# Substitutions in a minibinder against a rhodanese domain-containing protein

The target is a rhodanese domain-containing protein from Chloroflexota, and the sequence used may be a single domain of it.

Target sequence: MYTNISPTWLSYLIANSKHFILVDIRDDIDRNINYIKSSYHIKASEITKELKQLTSCKKTKIIIYDSCNDHSPIAATILLKTGYHNISILEGGLKQWLSEQYPVETNTK

Starting binder, 88 residues: RSLKELEEEIKKLMSPANFEQFRELAEDNGVSEEAFAEILEKLLELAKESKEIEVYEFEIDGFEVEAFVIFDKNGNPRIDQANIYPAN

Structure prediction before any mutation:
């Protein structure tokens, strides 16, 4: 079973430098507009392969997000089946994160 | 304390929507009523003793539990959200 984590909880984890891996599973077009600080960009289709390169520890806290979580449940389920134990989805996706006025980074020079 | 009494006490610290989500998560993981009562009792203890915003983690009956404890404007502890997953 994957879990859900609120924007408030994620904001706390980022602000306090807690140990977790944050993954943006959106396409390149979306990533180039904005993203949550400290997130790795790993498209949903590459998630098992690329995540293995970041951590071999199956108990690592992994938080994934999409724009509106259309693809997040499937990606989370794949990671659980791969053996990761602690998979969370950002509740409401990037849409809710923005609507609650949490910060994003932009790819501007 | 009975499970019903523990649930009533937790709902004083946690929004009804987030408690229901937590309860459904426990059911979906196959957490027994006995284990769930132990989990709620531990959550109440941790929130009561908490002195700062923190994420608490513990294991009961092969389940990992994590809870995000915050404080309202009066300084009273609240559980923003709690999650549960198998320890292995």
């Amino acid at each position: 079973m994957y879990t859900n984590i609120s924007p408030t909880w994620l904001s706390y984890l980022i602000a306090n430098s807690k140990h977790f891996i944050l993954v943006d599973i959106r396409d390149d077009i979306d990533r180039n507009i904005n993203y949550i600080k400290s997130s790795y960009h790993i498209k949903a289709s590459e998630i098992t392969k690329e995540l293995k390169q970041l951590t071999s520890c199956k108990k690592t806290k992994i938080i994934i997000y999409d724009s509106c979580n259309d693809h997040s449940p499937i990606a989370a389920t794949i990671l659980l089946k791969t053996g990761y134990h602690n998979i969370s989805i950002l509740e409401g996706g990037l849409k809710q994160w923005l609507s609650e006025q949490y910060p994003v980074e932009t790819n501007t020079k | 304390r009975s499970l019903k009494e523990l649930e009533e006490e937790i709902k004083k610290l946690m929004s009804p929507a987030n408690f229901e989500q937590f309860r459904e998560l426990a059911e979906d993981n196959g957490v027994s009523e006995e284990a769930f009562a132990e989990i709620l009792e531990k959550l109440l203890e941790l929130a009561k003793e908490s002195k700062e915003i923190e994420v608490y983690e513990f294991e009961i009956d092969g389940f990992e539990v994590e809870a995000f404890v915050i404080f309202d404007k009066n300084g009273n502890p609240r559980i923003d959200q709690a999650n549960i997953y198998p320890a292995n």

The site comprises the target's N-terminal stretch from M1 to S6, the helix bearing T8, W9 and Y12, and loop residues including K61 and N86. All structures and effects on binding described here are computed, and are best read as plausible estimates rather than measurements.

## L to K at position 25

Binder L25, in helix 2, only grazes target M1, Y2 and T3. With K here, predicted affinity decreases. The lysine hydrogen-bonds to the backbone of target Y2, but this may not repay the loss of a hydrophobic side chain.

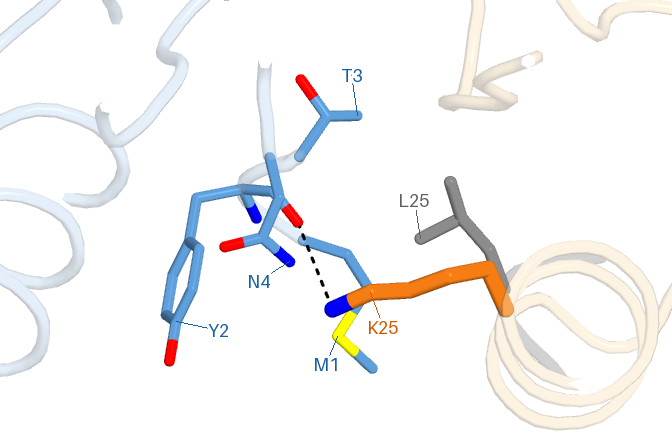
L to K at position 25 near target M1 to N4, with the old side chain gray, the new one orange and target residues blue, as in all close-ups. Here and below, any dashes link polar atoms that lie close in one sampled model; the text follows the consensus of the predictions, so the two can differ.

## L to W at position 25 and N to A at position 29

This mutant replaces the same leucine along with binder N29, which brushes target M1. Predicted affinity falls sharply. W25 packs against target M1, T3 and N4, while A29 stays peripheral. The indole may be too bulky, though the alanine could also be responsible.

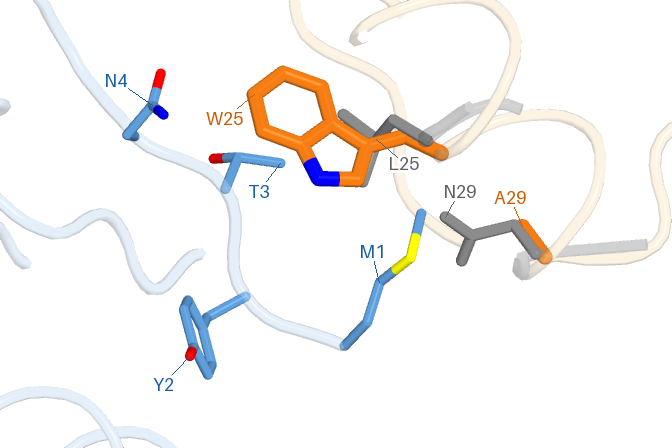
L to W at position 25 and N to A at position 29, with target M1 to N4.

## V to L at position 55 and Y to V at position 85

Binder V55, in strand 1, rests on target W9 and Y12, while Y85, in strand 3, packs against and hydrogen-bonds to target N86. The pair of substitutions is expected to enhance affinity and is carried forward.

Both new residues retain the packing. Binder Q21, E24 and D28 gain contacts with the target's N-terminal stretch, while binder E54 and N83 lose contacts. Leucine may fit the aromatic surface better, but its contribution cannot be separated from the valine's.

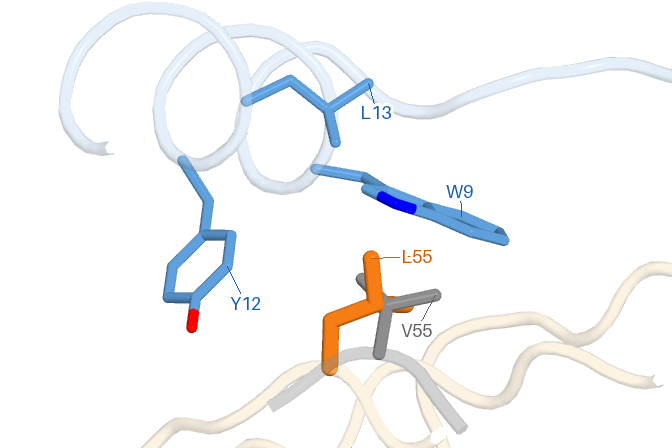
V to L at position 55, with target W9, Y12 and L13.

## N to K at position 18

Binder N18, in helix 2, has no persistent target contact. Lysine in its place is expected to reduce affinity. It forms a salt bridge with target E91, but binder Q21 and D28 lose hydrogen bonds to target N4 and M1, and binder Q81 leaves target I5. The new ion pair seems to come at the expense of the existing fit.

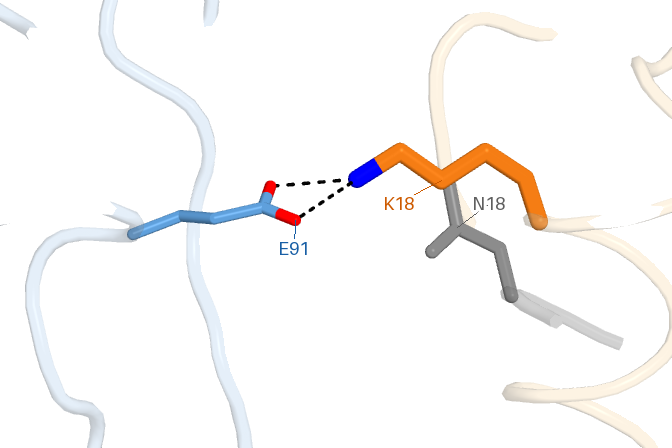
N to K at position 18, with target E91.

## D to Y at position 28

Binder D28, in helix 2, packs on target M1 and hydrogen-bonds to its backbone. Predicted affinity increases with tyrosine, and this mutant becomes the best design so far. Y28 makes the same kinds of contact, so these alone do not explain the gain. An aromatic ring plausibly suits methionine better than a carboxylate does.

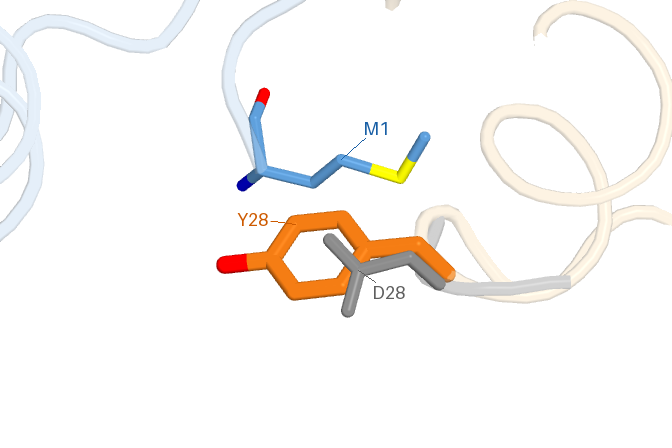
D to Y at position 28, with target M1.

## E to I at position 24 and Q to I at position 81

Binder E24, in helix 2, lies against target M1. Binder Q81, in strand 3, packs on target I5, S6 and W9 and hydrogen-bonds to E91 and the backbone of N4 and S6. Two isoleucines bring a large decrease in predicted affinity. Both still pack, but I81 cannot form glutamine's side-chain hydrogen bonds, a likely cost. Binder Q21 also loses contacts with target T3 and N4.

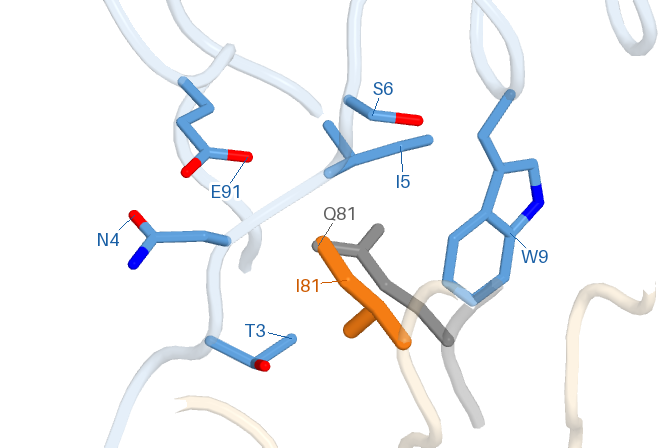
Q to I at position 81, with target T3 to S6, W9 and E91.

## Y to D at position 28 and L to V at position 55

Here the starting residues replace binder Y28, on target M1, and L55, which packs on target W9 and Y12 and makes a backbone hydrogen bond to Y12. This is expected to reduce affinity greatly. Packing persists and binder E54 regains a hydrogen bond to target Y12, but the one from position 55 disappears. That loss may add to the cost of giving up the tyrosine.

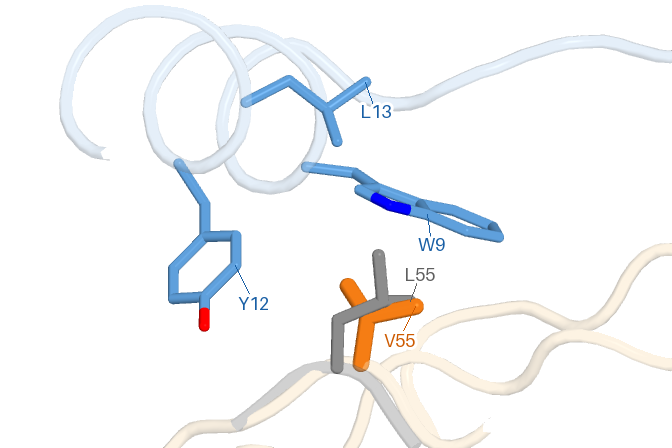
L to V at position 55, with target W9, Y12 and L13.

## L to K at position 25, alongside Y28

In the best design so far, binder L25 packs on target M1 and T3. Lysine again lowers predicted affinity. It keeps only M1, while binder Q21 loses its packing on target T3 and binder Y28 its hydrogen bond to M1. Leucine may help seat helix 2.

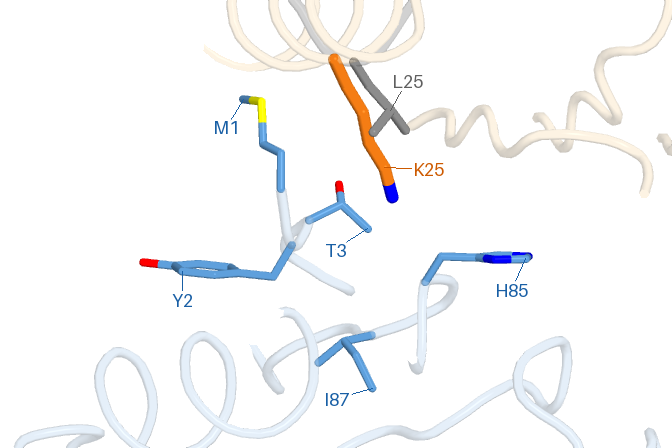
L to K at position 25, with target M1, Y2, T3, H85 and I87.

## I to V at position 53 and N to S at position 88

Both are binder loop residues: I53 packs on target Y12, and N88 skims target K59. Shortening them leaves predicted affinity essentially unchanged, and the mutant is not kept. V53 and S88 preserve those contacts, suggesting some tolerance at the interface's edge.

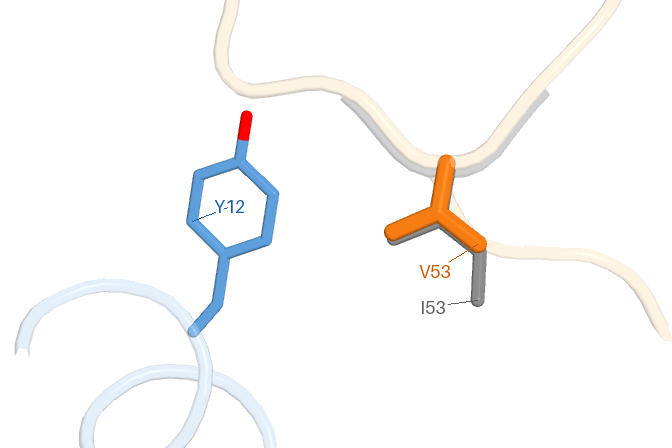
I to V at position 53, with target Y12.

## L to M at position 55 and Q to R at position 81

This mutant alters binder L55, on target W9 and Y12, and Q81, the partner of the target's N4 and S6 backbone. Predicted affinity holds about level, so neither substitution is adopted. M55 additionally reaches target L13 and K18. R81 forms a salt bridge with target E91 but lacks the backbone hydrogen bonds, and binder I53 leaves target Y12. Gains and losses may cancel.

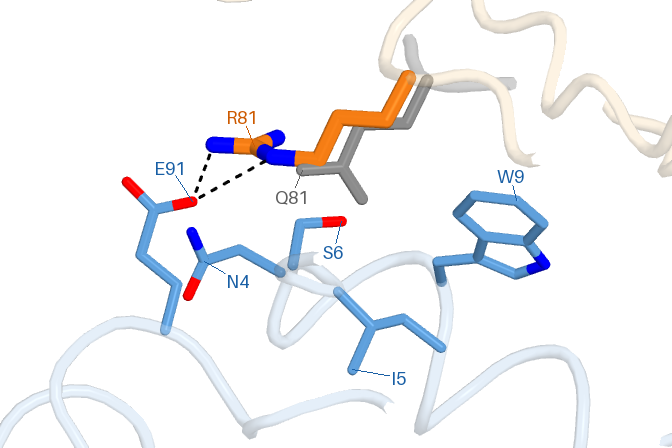
Q to R at position 81, with target N4, I5, S6, W9 and E91.

## Q to N at position 21 and L to G at position 25

Binder Q21, in helix 2, packs on target T3 and N4 and hydrogen-bonds to N4, while L25 covers target M1 and T3. With asparagine and glycine, predicted affinity drops steeply. N21 makes no lasting contact, and G25 hardly meets M1. Both are probably too short, and glycine may also destabilize the helix.

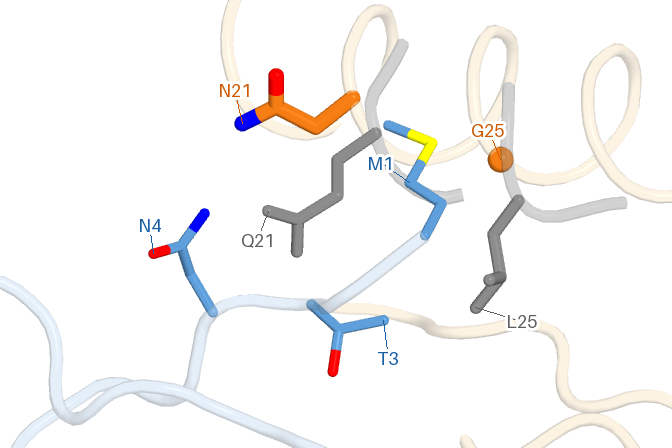
Q to N at position 21 and L to G at position 25, with target M1, T3 and N4.

## L to S at position 25 and Q to M at position 81

Serine replaces the binder leucine on target M1 and T3, and methionine the glutamine bonded to the target's backbone. Together they are expected to reduce affinity. S25 scarcely reaches M1, and M81 packs along target N4 to S6 and W9 without hydrogen bonds. Either loss could explain the decrease.

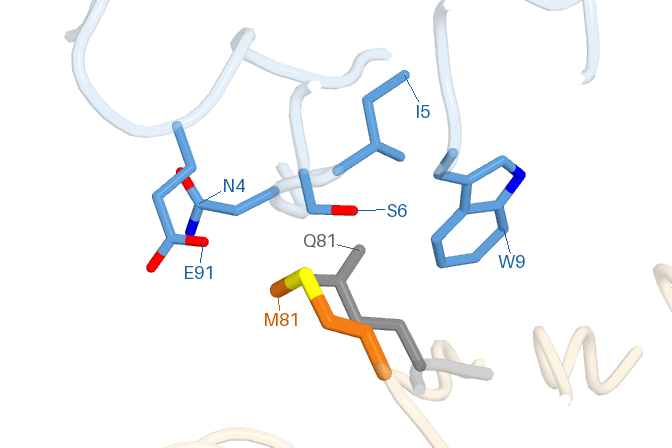
Q to M at position 81, with target N4, I5, S6, W9 and E91.

## F to I at position 68 and D to A at position 80

Binder F68, in strand 2, sits against target T8, W9 and Y12, and binder D80, in strand 3, hydrogen-bonds to target S6. Predicted affinity decreases greatly with isoleucine and alanine. The mutant has no reliably modelled binding position, so its contacts are unknown. Losing the ring, the hydrogen bond or both may undermine the interface.

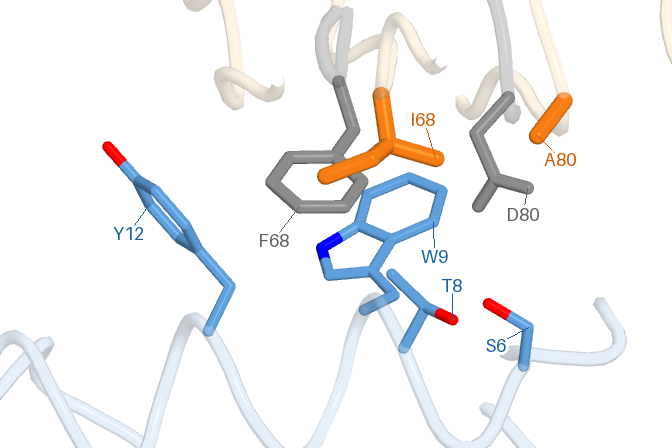
F to I at position 68 and D to A at position 80, with target S6, T8, W9 and Y12.

## L to E at position 55 and A to V at position 82

Binder L55 packs on target W9 and Y12, while A82, in strand 3, lightly touches W9. Glutamate and valine raise predicted affinity, and both are carried forward. E55 keeps the packing and the backbone hydrogen bond to Y12, and adds a hydrogen bond to W9, presumably at the indole NH. This could explain the gain, although V82, still marginal to the interface, may help by stabilizing its strand.

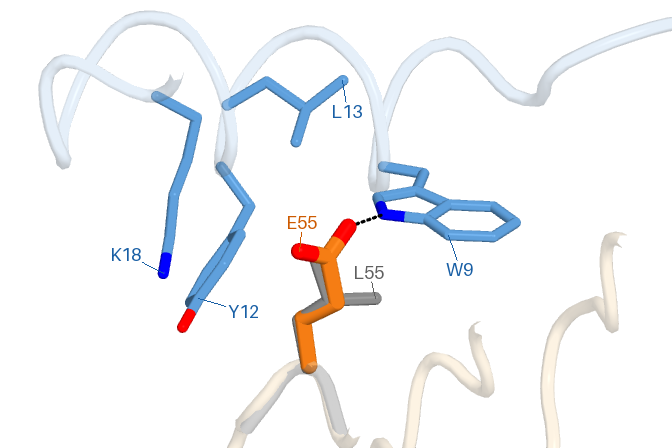
L to E at position 55, with target W9, Y12, L13 and K18.

## E to R at position 66

Binder E66, in strand 2, packs on target W9 and forms a salt bridge with target K61. Reversing its charge is expected to reduce affinity severely. R66 still touches W9, but the bridge is gone, and binder Q21 and Q81 lose hydrogen bonds to the target's N4 backbone. Repulsion from K61 probably shifts the binder.

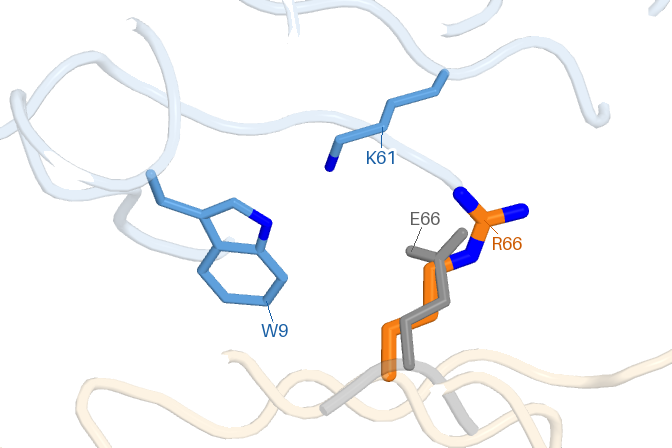
E to R at position 66, with target W9 and K61.

## Q to G at position 81 and V to Y at position 85

Binder Q81 lies along target N4 to S6 and W9, and V85 rests on target N86. Predicted affinity decreases with glycine and tyrosine. Y85 contacts target H85 as well as N86, but G81 retains only a glancing contact with W9, which binder E66 no longer packs on. The missing glutamine is a plausible cause, though the tyrosine may contribute.

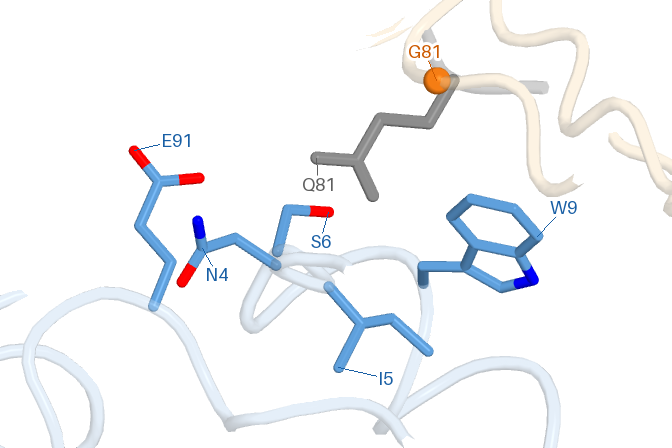
Q to G at position 81, with target N4, I5, S6, W9 and E91.

## E to M at position 55 and Q to H at position 81

Binder E55 hydrogen-bonds to target W9, and Q81 to the backbone of target N4 and S6. Methionine and histidine give a lower predicted affinity. M55 extends to target L13 and K18, and H81 packs on N4, S6 and W9, but those hydrogen bonds vanish. Packing apparently does not make up for them.

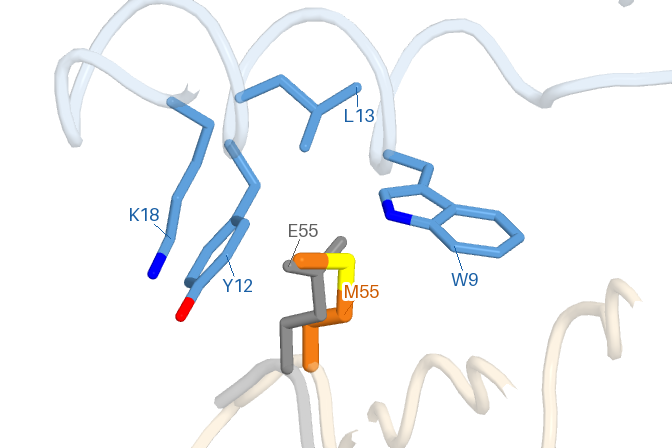
E to M at position 55, with target W9, Y12, L13 and K18.

## E to V at position 24 and Q to G at position 81

This mutant replaces binder E24, on target M1, and again removes the glutamine beside target N4 to S6. It is expected to reduce affinity. V24 still packs on M1, but G81 makes almost no contact, and binder Y28 loses its hydrogen bond to M1. The decrease in both G81 mutants points toward the glycine without isolating it.

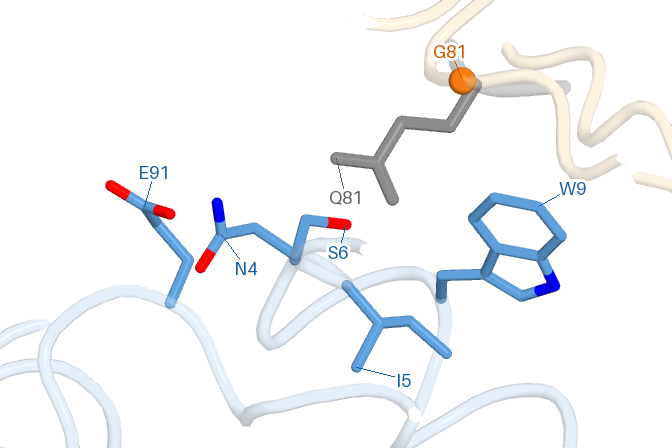
Q to G at position 81, with target N4, I5, S6, W9 and E91.

## The final design

The best design overall differs from the start by D to Y at position 28, V to E at position 55, A to V at position 82 and Y to V at position 85. Its predicted affinity is much higher, and its interface is modelled with confidence.

Final sequence: RSLKELEEEIKKLMSPANFEQFRELAEYNGVSEEAFAEILEKLLELAKESKEIEEYEFEIDGFEVEAFVIFDKNGNPRIDQVNIVPAN

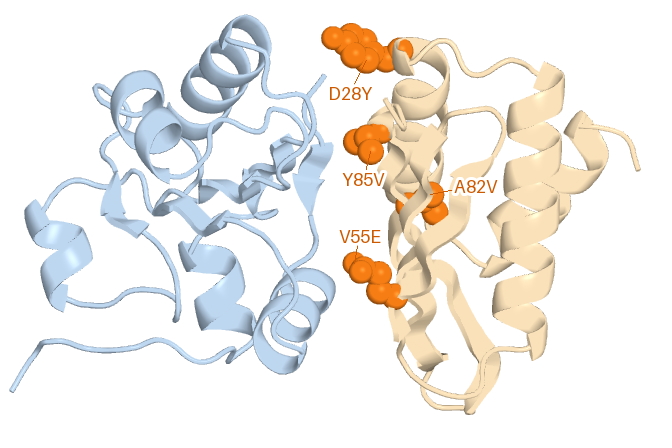
The final complex, with the target pale blue, the binder pale orange and side chains that differ from the start as orange spheres.

## What this target wants from a binder

Along the target's M1 to N4 stretch, the predictions favor a binder helix with tyrosine at position 28, a medium-sized hydrophobic leucine at 25, and a glutamine at 21 long enough to reach the N4 backbone.

Around target W9 and Y12, they favor packing combined with polar contacts: an aromatic ring at binder position 68, a glutamate at 55 that hydrogen-bonds to W9, and an acidic residue at 66 facing target K61. Binder D80 and Q81 supply hydrogen bonds to target S6 and the N4 backbone, and valines at 82 and 85 accompany the gains. Apart from positions 25, 28 and 66, these preferences rest on paired substitutions.

The predictions argue against a positive charge at binder position 18, 25 or 66, very small or bulky residues at 25, and giving up the hydrogen bonds at 81 for packing alone. A new contact is not expected to help when it displaces those already holding the binder in place.